# Substitutions in an antibody against a PQQ enzyme-like repeat protein

The target was a PQQ enzyme-like repeat protein from Sulfurisoma sediminicola, possibly a single domain of it. The site comprised its hydrophobic N-terminus and neighbouring strands and loops, and the binder was an antibody Fv.

Target sequence: MFMFLLLDTRTGQITQVQWNIETEKRFTEPLNLKPLVADGKPGRFTLYPTQNVYTFILLDQVSGNSWQVQWGKNPLITPIN

Starting antibody: VH: QVQLVQSGAEVKKPGSSVKVSCKASGGSIDNYDISWVRQAPGQGLEWMGWIIPMLDETNYAQKFQGRVIITADESSNTAYMELNSLKSEDTAVYYCAKFMMIPEGTAVIRFYAAFGIWGQGTMVTVSS VL: DIVLTQTPLSLPVSLGDQASISCRSSQSLVNILGDNSLHWYLQKPGQSPKLLIYKVSNRASGVPDRFSGSGSGTDFTLKISRVEAEDLGVYFCSQLSEGDTVTFGAGTKLELK

Modelled complex:
């Protein structure tokens, strides 16, 4: 079983993707439904891993804003600053 | 360093059930992804199943499907393995083991590699 | 349904010998990332198994460099360049690949002649 975070670098939208060799165990789930910015360009948003395997930092490289991203059964995107 | 401490040895009668606990202590516990493995006397290692609480997922080896229940209490960092309808061939040492996850690149890839930390084992003896 | 076949099942040695243990998989262990999901454990008498090598050739923390792993696809080898008394015990290969299941080889007992 493999887990991926798919980031739209223009909007900051994140989708968690579960891959498995068994097709019925594959799924996708969006973490945030709305774009974080209206006028994003490719490369504006970046994900950084942390020491917690279930937690990432999302950075808006234009504004300097950041969010804590938790993936899994109860996904959550929470502003840090 | 994280350590896994299991509950004590048990003697059970055929047809009964056993519930073994596995508590993590020390270090930073960010996840409680646990696998259970048993070893009959003089035999090799046999995987029973795993739990991944952050994904709300469990998976059991086919041999144990319907007889094993693996649970976790994230608030106490404790996992449990319950084996029902015990038979004499279930006499074994039962181990819990923590996954070592190895992320690859920046596109968050989670896969379960090896078992990096093992509990001390719990002897379960099933006899009439 | 991946079967791991270890050979030999018993390996008598003298201290200082080179030892070589084989693990063969019924299916390729190459995952979607191109890694081989094959691991080695050592179980000393009266102890829990301990991780020795992960992903074919990576030594776990604290494992001496006299241990090395190699192979790909279906054929894998663990080598010990000079056997020491603390290396005696049972060696297991294991896989956790894309099928969500874990399998172990039957084990190879490294023992003194």
């Amino acid at each position: 079983m493999f887990m991926f975070l798919l980031l739209d670098t223009r909007t900051g939208q994140i989708t968690q993707v579960q891959w498995n060799i068994e097709t019925e165990k594959r799924f996708t789930e969006p973490l945030n439904l709305k774009p974080l910015v209206a006028d994003g360009k490719p490369g504006r948003f970046t994900l950084y891993p942390t020491q917690n395997v279930y937690t990432f930092i999302l950075l808006d490289q234009v504004s300097g804003n950041s969010w804590q991203v938790q993936w899994g059964k109860n996904p959550l995107i929470t502003p840090i600053n | 360093q994280v350590q896994l401490v299991q509950s004590g040895a048990e003697v059970k009668k055929p047809g009964s059930s056993v519930k073994v606990s596995c508590k993590a202590s020390g270090g930073s516990i960010d996840n409680y992804d646990i696998s259970w493995v048993r070893q009959a006397p003089g035999q090799g290692l046999e995987w029973m199943g795993w739990i991944i609480p952050m994904l709300d997922e469990t998976n059991y080896a086919q041999k144990f499907q319907g007889r094993v229940i693996i649970t976790a209490d994230e608030s106490s960092n404790t996992a449990y393995m319950e084996l029902n309808s015990l038979k004499s061939e279930d006499t074994a040492v039962y181990y819990c083991a923590k996954f070592m996850m190895i992320p690859e690149g920046t596109a968050v890839i989670r896969f379960y590699a090896a078992f990096g930390i093992w509990g001390q084992g719990t002897m379960v003896t099933v006899s009439s | 349904d991946i079967v791991l076949t270890q050979t030999p099942l018993s390996l008598p040695v003298s201290l200082g010998d080179q030892a070589s243990i084989s693990c063969r998989s019924s299916q390729s262990l190459v995952n979607i990332l191109g890694d081989n999901s094959l691991h080695w454990y050592l179980q000393k008498p009266g102890q829990s198994p301990k991780l020795l090598i992960y992903k074919v050739s990576n030594r776990a923390s604290g494992v001496p460099d006299r241990f090395s792993g190699s192979g790909s696809g279906t054929d894998f080898t663990l080598k010990i360049s000079r056997v020491e008394a603390e290396d005696l015990g049972v060696y297991f290969c294991s896989q956790l690949s894309e099928g969500d299941t874990v399998t172990f080889g039957a084990g190879t007992k490294l023992e003194l002649k």

All complexes were modelled, so every structure and binding outcome here is a prediction, not a measurement. Numbering runs sequentially along each chain rather than following an antibody scheme. Antibody residues are labelled heavy or light, and all others belong to the target. Each design was built on, and compared with, the baseline: the best design up to that point.

## Design 1

The substitutions were heavy D30G, L55F, I109R and R110V. Heavy Asp30 had rested on Asn52 and heavy Leu55 on Met1 and Trp71, while heavy Ile109 and Arg110 grazed Phe2 and Met3.

The design underperformed badly in silico and was discarded. No reliable binding arrangement emerged, leaving no contacts to explain why.

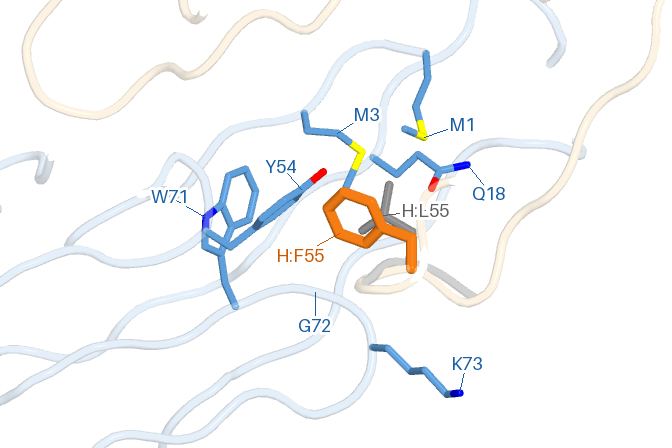
Heavy L55F near Met1, Met3 and Trp71, with the old side chain gray, the new one orange and target residues blue. Each close-up shows one of several predicted models, with close polar atoms joined by dashes; the text goes by what most predictions agree on, which may be fewer bonds.

## Design 2

Heavy P53E and R110N were combined with light N31L and E98Y. The heavy Pro53 backbone had hydrogen-bonded to Lys73, and heavy Arg110 had brushed Phe2 and Met3. Light Asn31 and Glu98 both touched Phe2, the latter also reaching Trp19 and Ile21.

The set was predicted to be deleterious and was dropped. The antibody's placement was again too uncertain to interpret.

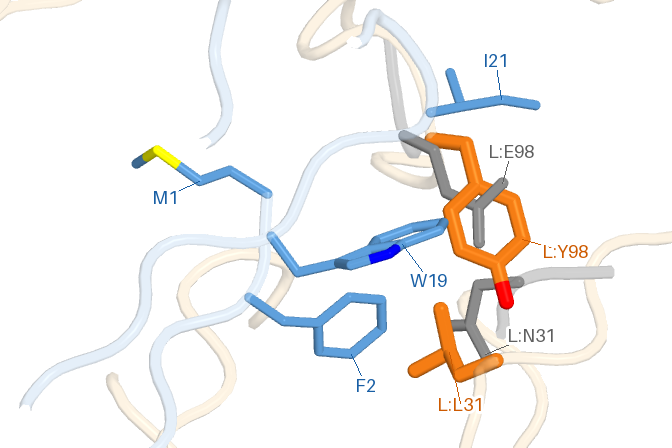
Light E98Y and N31L beside Phe2, Trp19 and Ile21.

## Design 3

Heavy R110Q accompanied light D100N. Heavy Arg110 had little contact, whereas light Asp100 packed against Met1, hydrogen-bonded to its backbone and to Asn20, and formed a salt bridge with Lys25.

The pair was predicted to be neutral, so the baseline stood. Heavy Gln110 leaned on Phe2, and light Asn100 hydrogen-bonded to Asn20 and Glu22. The salt bridge was apparently dispensable, or its loss was offset.

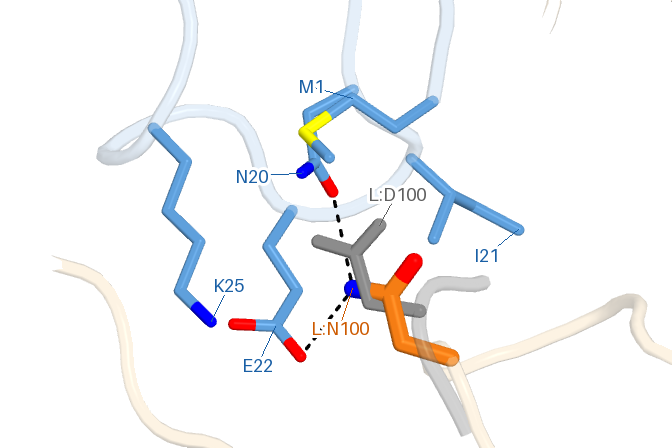
Light D100N among Met1, Asn20, Glu22 and Lys25.

## Design 4

Heavy I109V and Y112L both fell in CDR-H3. Heavy Ile109 had only skimmed Phe2 and Met3, and heavy Tyr112 had no persistent contact.

This design outperformed the baseline in silico and replaced it. Heavy Val109 packed against Phe56 and Trp71 and made a backbone hydrogen bond with Met3, although heavy Leu112 stayed unengaged. The backbones of heavy Phe111 and light Glu98 bonded to those of Met1 and Ile21, respectively. Together, the smaller side chains may have let the loop lie along the target's N-terminal strand.

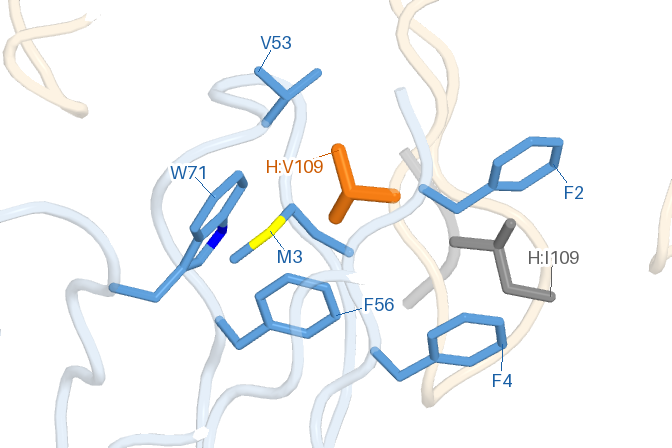
Heavy I109V with Met3, Phe56 and Trp71.

## Design 5

Heavy M101Y and V108L joined light G99Y and D100V. Heavy Met101 had touched Val53 and Tyr54, and heavy Val108 had touched Phe4. Light Gly99 hovered near the Asn20 loop, while light Asp100 hydrogen-bonded to Met1 and Asn20.

The combination was predicted to be deleterious and was set aside. Light Tyr99 reached Ile21 and Glu22, but heavy Tyr101 lost Tyr54, heavy Leu108 loosened from Phe4, and light Val100 lacked aspartate's hydrogen bonds. The backbone bonds to Met1 and Ile21 gained in design 4 also vanished, suggesting displaced loops.

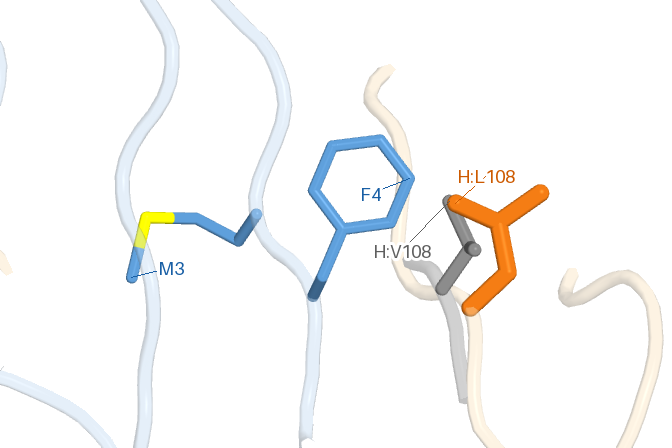
Heavy V108L next to Met3 and Phe4.

## Design 6

The substitutions were heavy P103V and V108I, where proline had packed on Pro49 and valine on Phe4.

They were predicted to be beneficial and entered the baseline. Heavy Val103 added Val53 and Phe56 to the Pro49 contact, heavy Ile108 kept Phe4, and heavy Ala107 met Leu5. Fuller coverage of this hydrophobic surface probably helped, though neither substitution was tested alone.

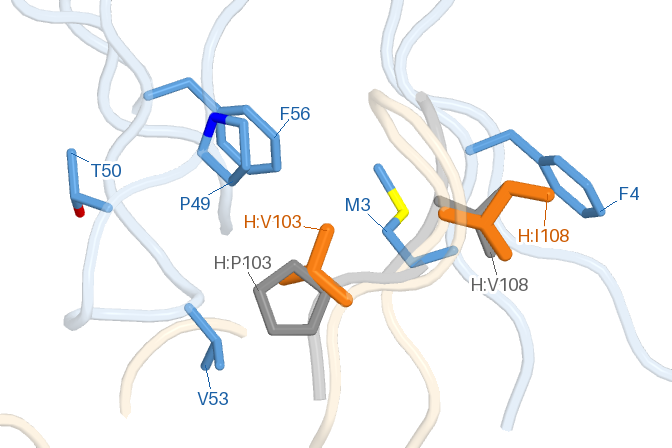
Heavy P103V and V108I with Phe4, Pro49, Val53 and Phe56.

## Design 7

Heavy L55A and T58I altered CDR-H2. Heavy Leu55 had nestled against Met1, Trp71 and Gly72, while heavy Thr58 had no lasting contact.

The design underperformed in silico and was not kept. Heavy Ala55 hardly reached the target, heavy Ile58 added no contact, and heavy Glu57 lost a hydrogen bond to Gln18. Alanine was probably too short to fill the space leucine had occupied.

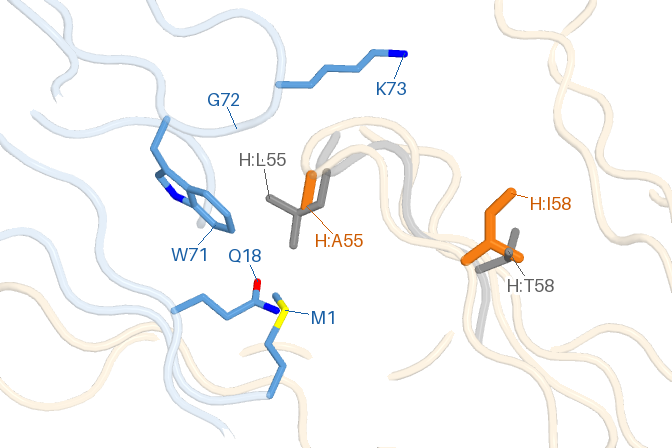
Heavy L55A and T58I, shown with Met1, Gln18 and Trp71.

## Design 8

Heavy N31S and V103L came with light L96W and G99A. Heavy Asn31 had touched Tyr54, and heavy Val103 had covered Pro49, Val53 and Phe56. Light Leu96 and Gly99 only grazed Met1 and the Asn20 loop, respectively.

The set was predicted to be strongly deleterious and was rejected. Heavy Leu103 retained only Pro49, while contacts at the other positions were unchanged. Leucine may have fitted less snugly than compact valine, but the contacts did not clearly explain so large a drop.

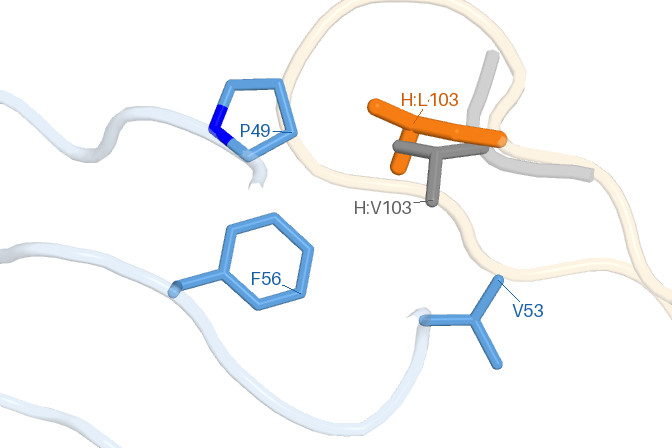
Heavy V103L beside Pro49, Val53 and Phe56.

## Design 9

Heavy R110Y and light L33E replaced two residues that packed on Phe2.

The pair underperformed in silico, leaving the baseline unchanged. Both new residues still touched Phe2, but heavy Ile52 lost Met1, heavy Phe111 lost Trp71, and light Glu98 lost its backbone bond to Ile21. Placing a carboxylate against a nonpolar ring may have been costly, since the ring could not replace the water it shed.

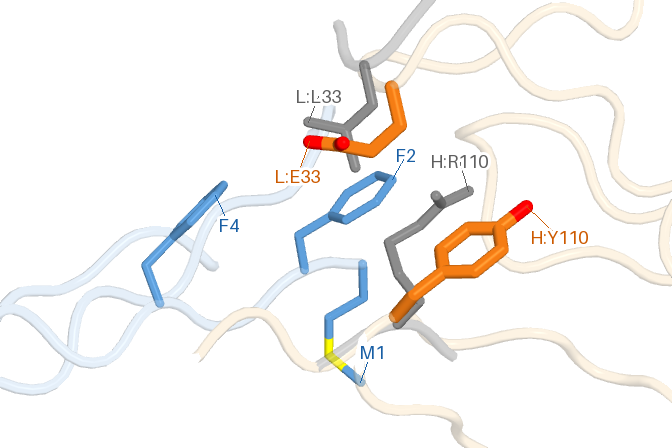
Heavy R110Y and light L33E near Met1, Phe2 and Phe4.

## Design 10

This design carried heavy N31L, A107G, R110I and F111Y. Heavy Asn31 had touched Tyr54, and heavy Arg110 had touched Phe2. Heavy Ala107 had packed and backbone-bonded with Leu5, as had heavy Phe111 with Met1, the latter also contacting Tyr54 and Trp71.

It outperformed the baseline in silico and was carried forward. CDR-H3 appeared to slide by one residue along the target strand. Heavy Ile110 now backbone-bonded with Met3 and packed among Met3, Leu5, Phe56 and Trp71, while heavy Ile108 took over the Leu5 backbone bond from position 107. Heavy Val109 moved onto Phe4, heavy Tyr111 onto Phe2 and heavy Leu112 onto Met1. This hydrophobic fit plausibly outweighed the CDR-H1 contacts lost with Asn52 and Tyr54.

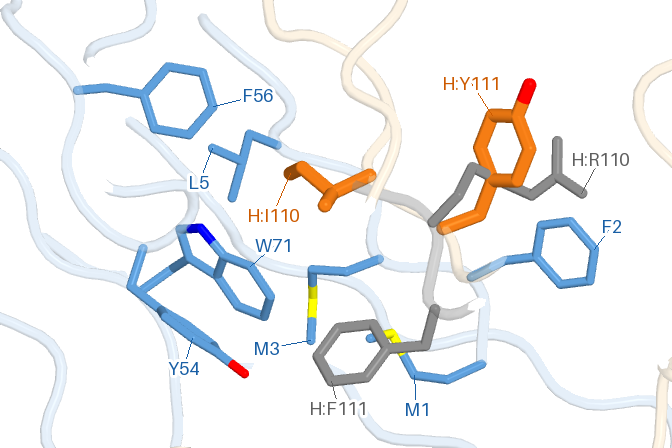
Heavy R110I and F111Y with Phe2, Met3, Leu5, Phe56 and Trp71.

## Design 11

Heavy L31I, L55F and I110V were joined by light G99N. Heavy Leu55 had rested on Met1, Trp71 and Gly72, and heavy Ile110 in the Met3, Leu5, Phe56 and Trp71 cluster. Heavy Leu31 and light Gly99 had little or no contact.

The predicted effect was strongly deleterious, and the baseline stayed. Heavy Phe55 additionally reached Met3 and Phe27, and light Asn99 touched Glu22. However, heavy Val110 no longer packed on Met3 or Leu5, and light Glu98 lost its backbone bond to Ile21. An underfilled cluster, or crowding by phenylalanine, could have been responsible.

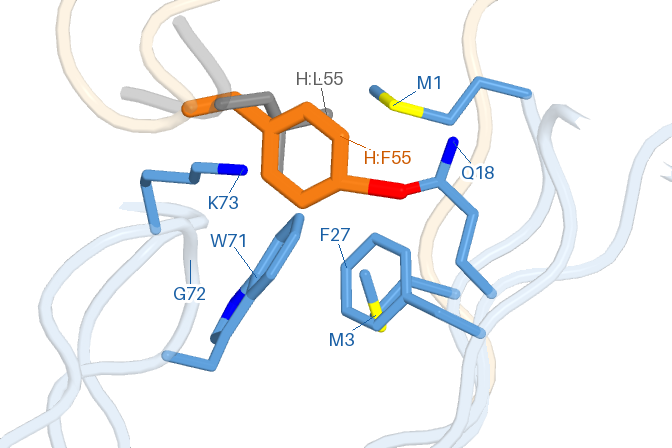
Heavy L55F among Met1, Met3, Phe27 and Trp71.

## Design 12

The substitutions were heavy M101V and G107W. Methionine had spanned Val53, Tyr54 and Trp71, while glycine had just brushed Leu5.

This design underperformed in silico and was abandoned. Heavy Val101 kept only Val53, and heavy Trp107 found no stable partner. Since tyrosine had also lost contact at heavy position 101, methionine's flexible reach seemed to suit it.

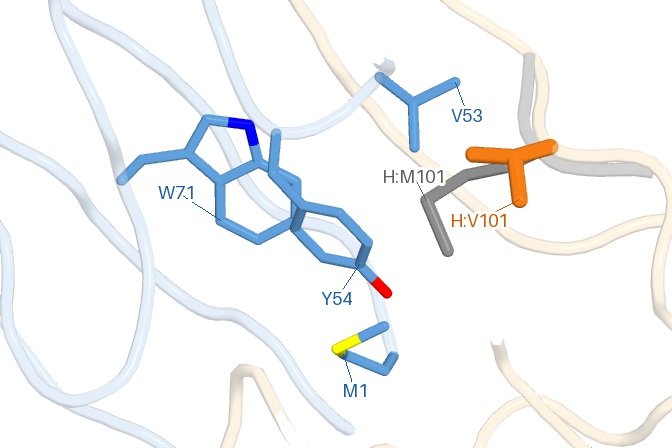
Heavy M101V near Val53, Tyr54 and Trp71.

## Design 13

Heavy L31Q changed a residue with no sustained contact, and heavy I110R changed the one seated among Met3, Leu5, Phe56 and Trp71.

The pair was predicted to be strongly deleterious and was discarded. Heavy Gln31 hydrogen-bonded to Asn52 and heavy Asp33 to Tyr54, but heavy Arg110 returned to Phe2, without the Met3 backbone bond. Heavy Leu112 also left Met1. The cluster probably could not accommodate a charge, undoing the loop's shift.

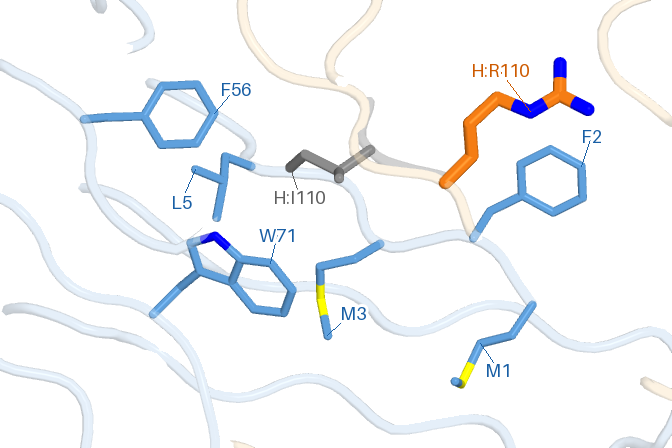
Heavy I110R with Phe2, Met3, Leu5, Phe56 and Trp71.

## Design 14

Light E98D and T101R lay in CDR-L3. Light Glu98 had packed on Phe2, Trp19 and Ile21 and backbone-bonded with Ile21, while light Thr101 had no regular contact.

The pair was predicted to be beneficial and became the baseline. Light Asp98 preserved those contacts and added a hydrogen bond from its backbone to Asn20, and heavy Met101 gained Met1. The shorter acid may have seated the loop more closely. Light Arg101 sat near the similarly charged Lys25, so its contacts did not explain the gain.

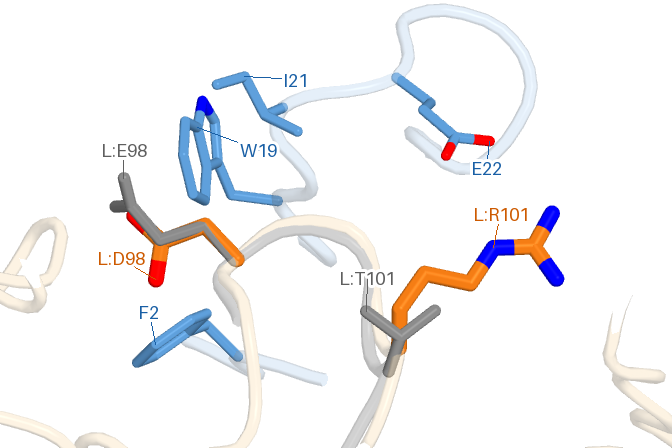
Light E98D and T101R, shown with Phe2, Trp19 and Ile21.

## Design 15

Heavy W50A and M54R came next. Heavy Trp50 had no consistent contact, whereas heavy Met54 packed on Tyr54 and Gln70 and backbone-bonded with Lys73.

The design underperformed in silico and was not retained. Heavy Arg54 lost only Gln70, and heavy Asn59 gained a bond to Lys25, but light Asp98 and Gly99 lost their bonds to Asn20 and Lys25, respectively. Removing the tryptophan may have deprived CDR-L3 of support.

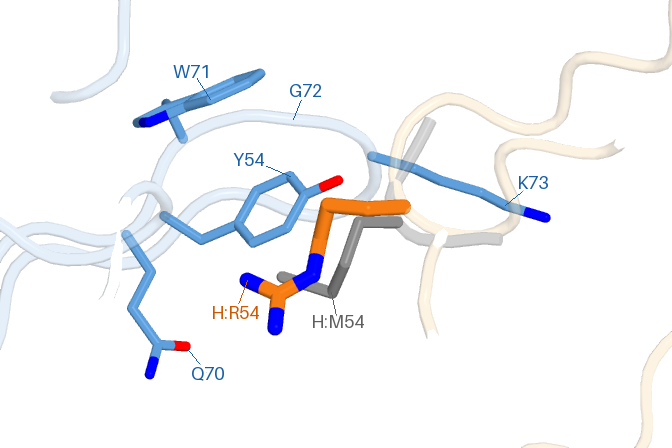
Heavy M54R beside Tyr54, Gln70 and Lys73.

## Design 16

Heavy I108T was paired with light D98H. Heavy Ile108 had backbone-bonded with Leu5 and packed on Leu5, Leu47 and Phe56. Light Asp98 had engaged Phe2, Trp19, Asn20 and Ile21.

The substitutions were predicted to be deleterious and were dropped. Heavy Thr108 kept only the backbone bond, and light His98 only its packing on Ile21. Despite some new contacts elsewhere, threonine was probably too small and polar for its patch, and histidine may have fitted poorly.

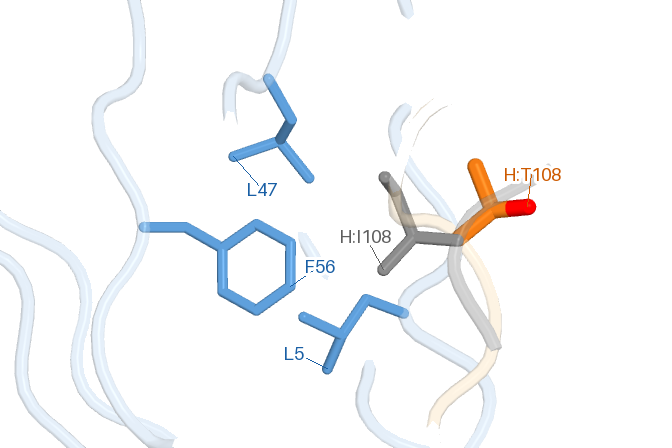
Heavy I108T against Leu5, Leu47 and Phe56.

## What the predictions favored

Design 14 was the best overall, far outperforming the starting antibody in silico with a confidently modelled interface. It carried heavy N31L, P103V, A107G, V108I, I109V, R110I, F111Y and Y112L, plus light E98D and T101R.

Final antibody: VH: QVQLVQSGAEVKKPGSSVKVSCKASGGSIDLYDISWVRQAPGQGLEWMGWIIPMLDETNYAQKFQGRVIITADESSNTAYMELNSLKSEDTAVYYCAKFMMIVEGTGIVIYLAAFGIWGQGTMVTVSS VL: DIVLTQTPLSLPVSLGDQASISCRSSQSLVNILGDNSLHWYLQKPGQSPKLLIYKVSNRASGVPDRFSGSGSGTDFTLKISRVEAEDLGVYFCSQLSDGDRVTFGAGTKLELK

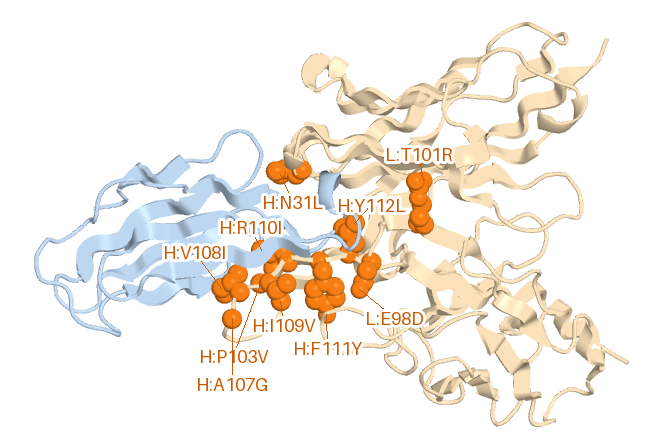
The whole final complex, with the target pale blue, the antibody pale orange and side chains that differ from the start as orange spheres.

The predictions favored a hydrophobic CDR-H3 paired with the target's N-terminal strand. Isoleucines at heavy positions 108 and 110 backbone-bonded with Leu5 and Met3 and packed toward Phe56, while heavy Val109, Tyr111 and Leu112 covered Phe4, Phe2 and Met1. Around this core, the models preferred compact heavy Val103, flexible heavy Met54 and Met101, and medium-sized heavy Leu55. They also favored nonpolar light Leu33 against Phe2, with light Asp98, Gly99 and Asp100 hydrogen-bonding around Asn20.

Because substitutions always came in groups, these individual preferences remained inferences. The predictions argued against charged or polar side chains in the hydrophobic patches, against shortening well-packed residues, and against added bulk that came at the expense of backbone hydrogen bonds.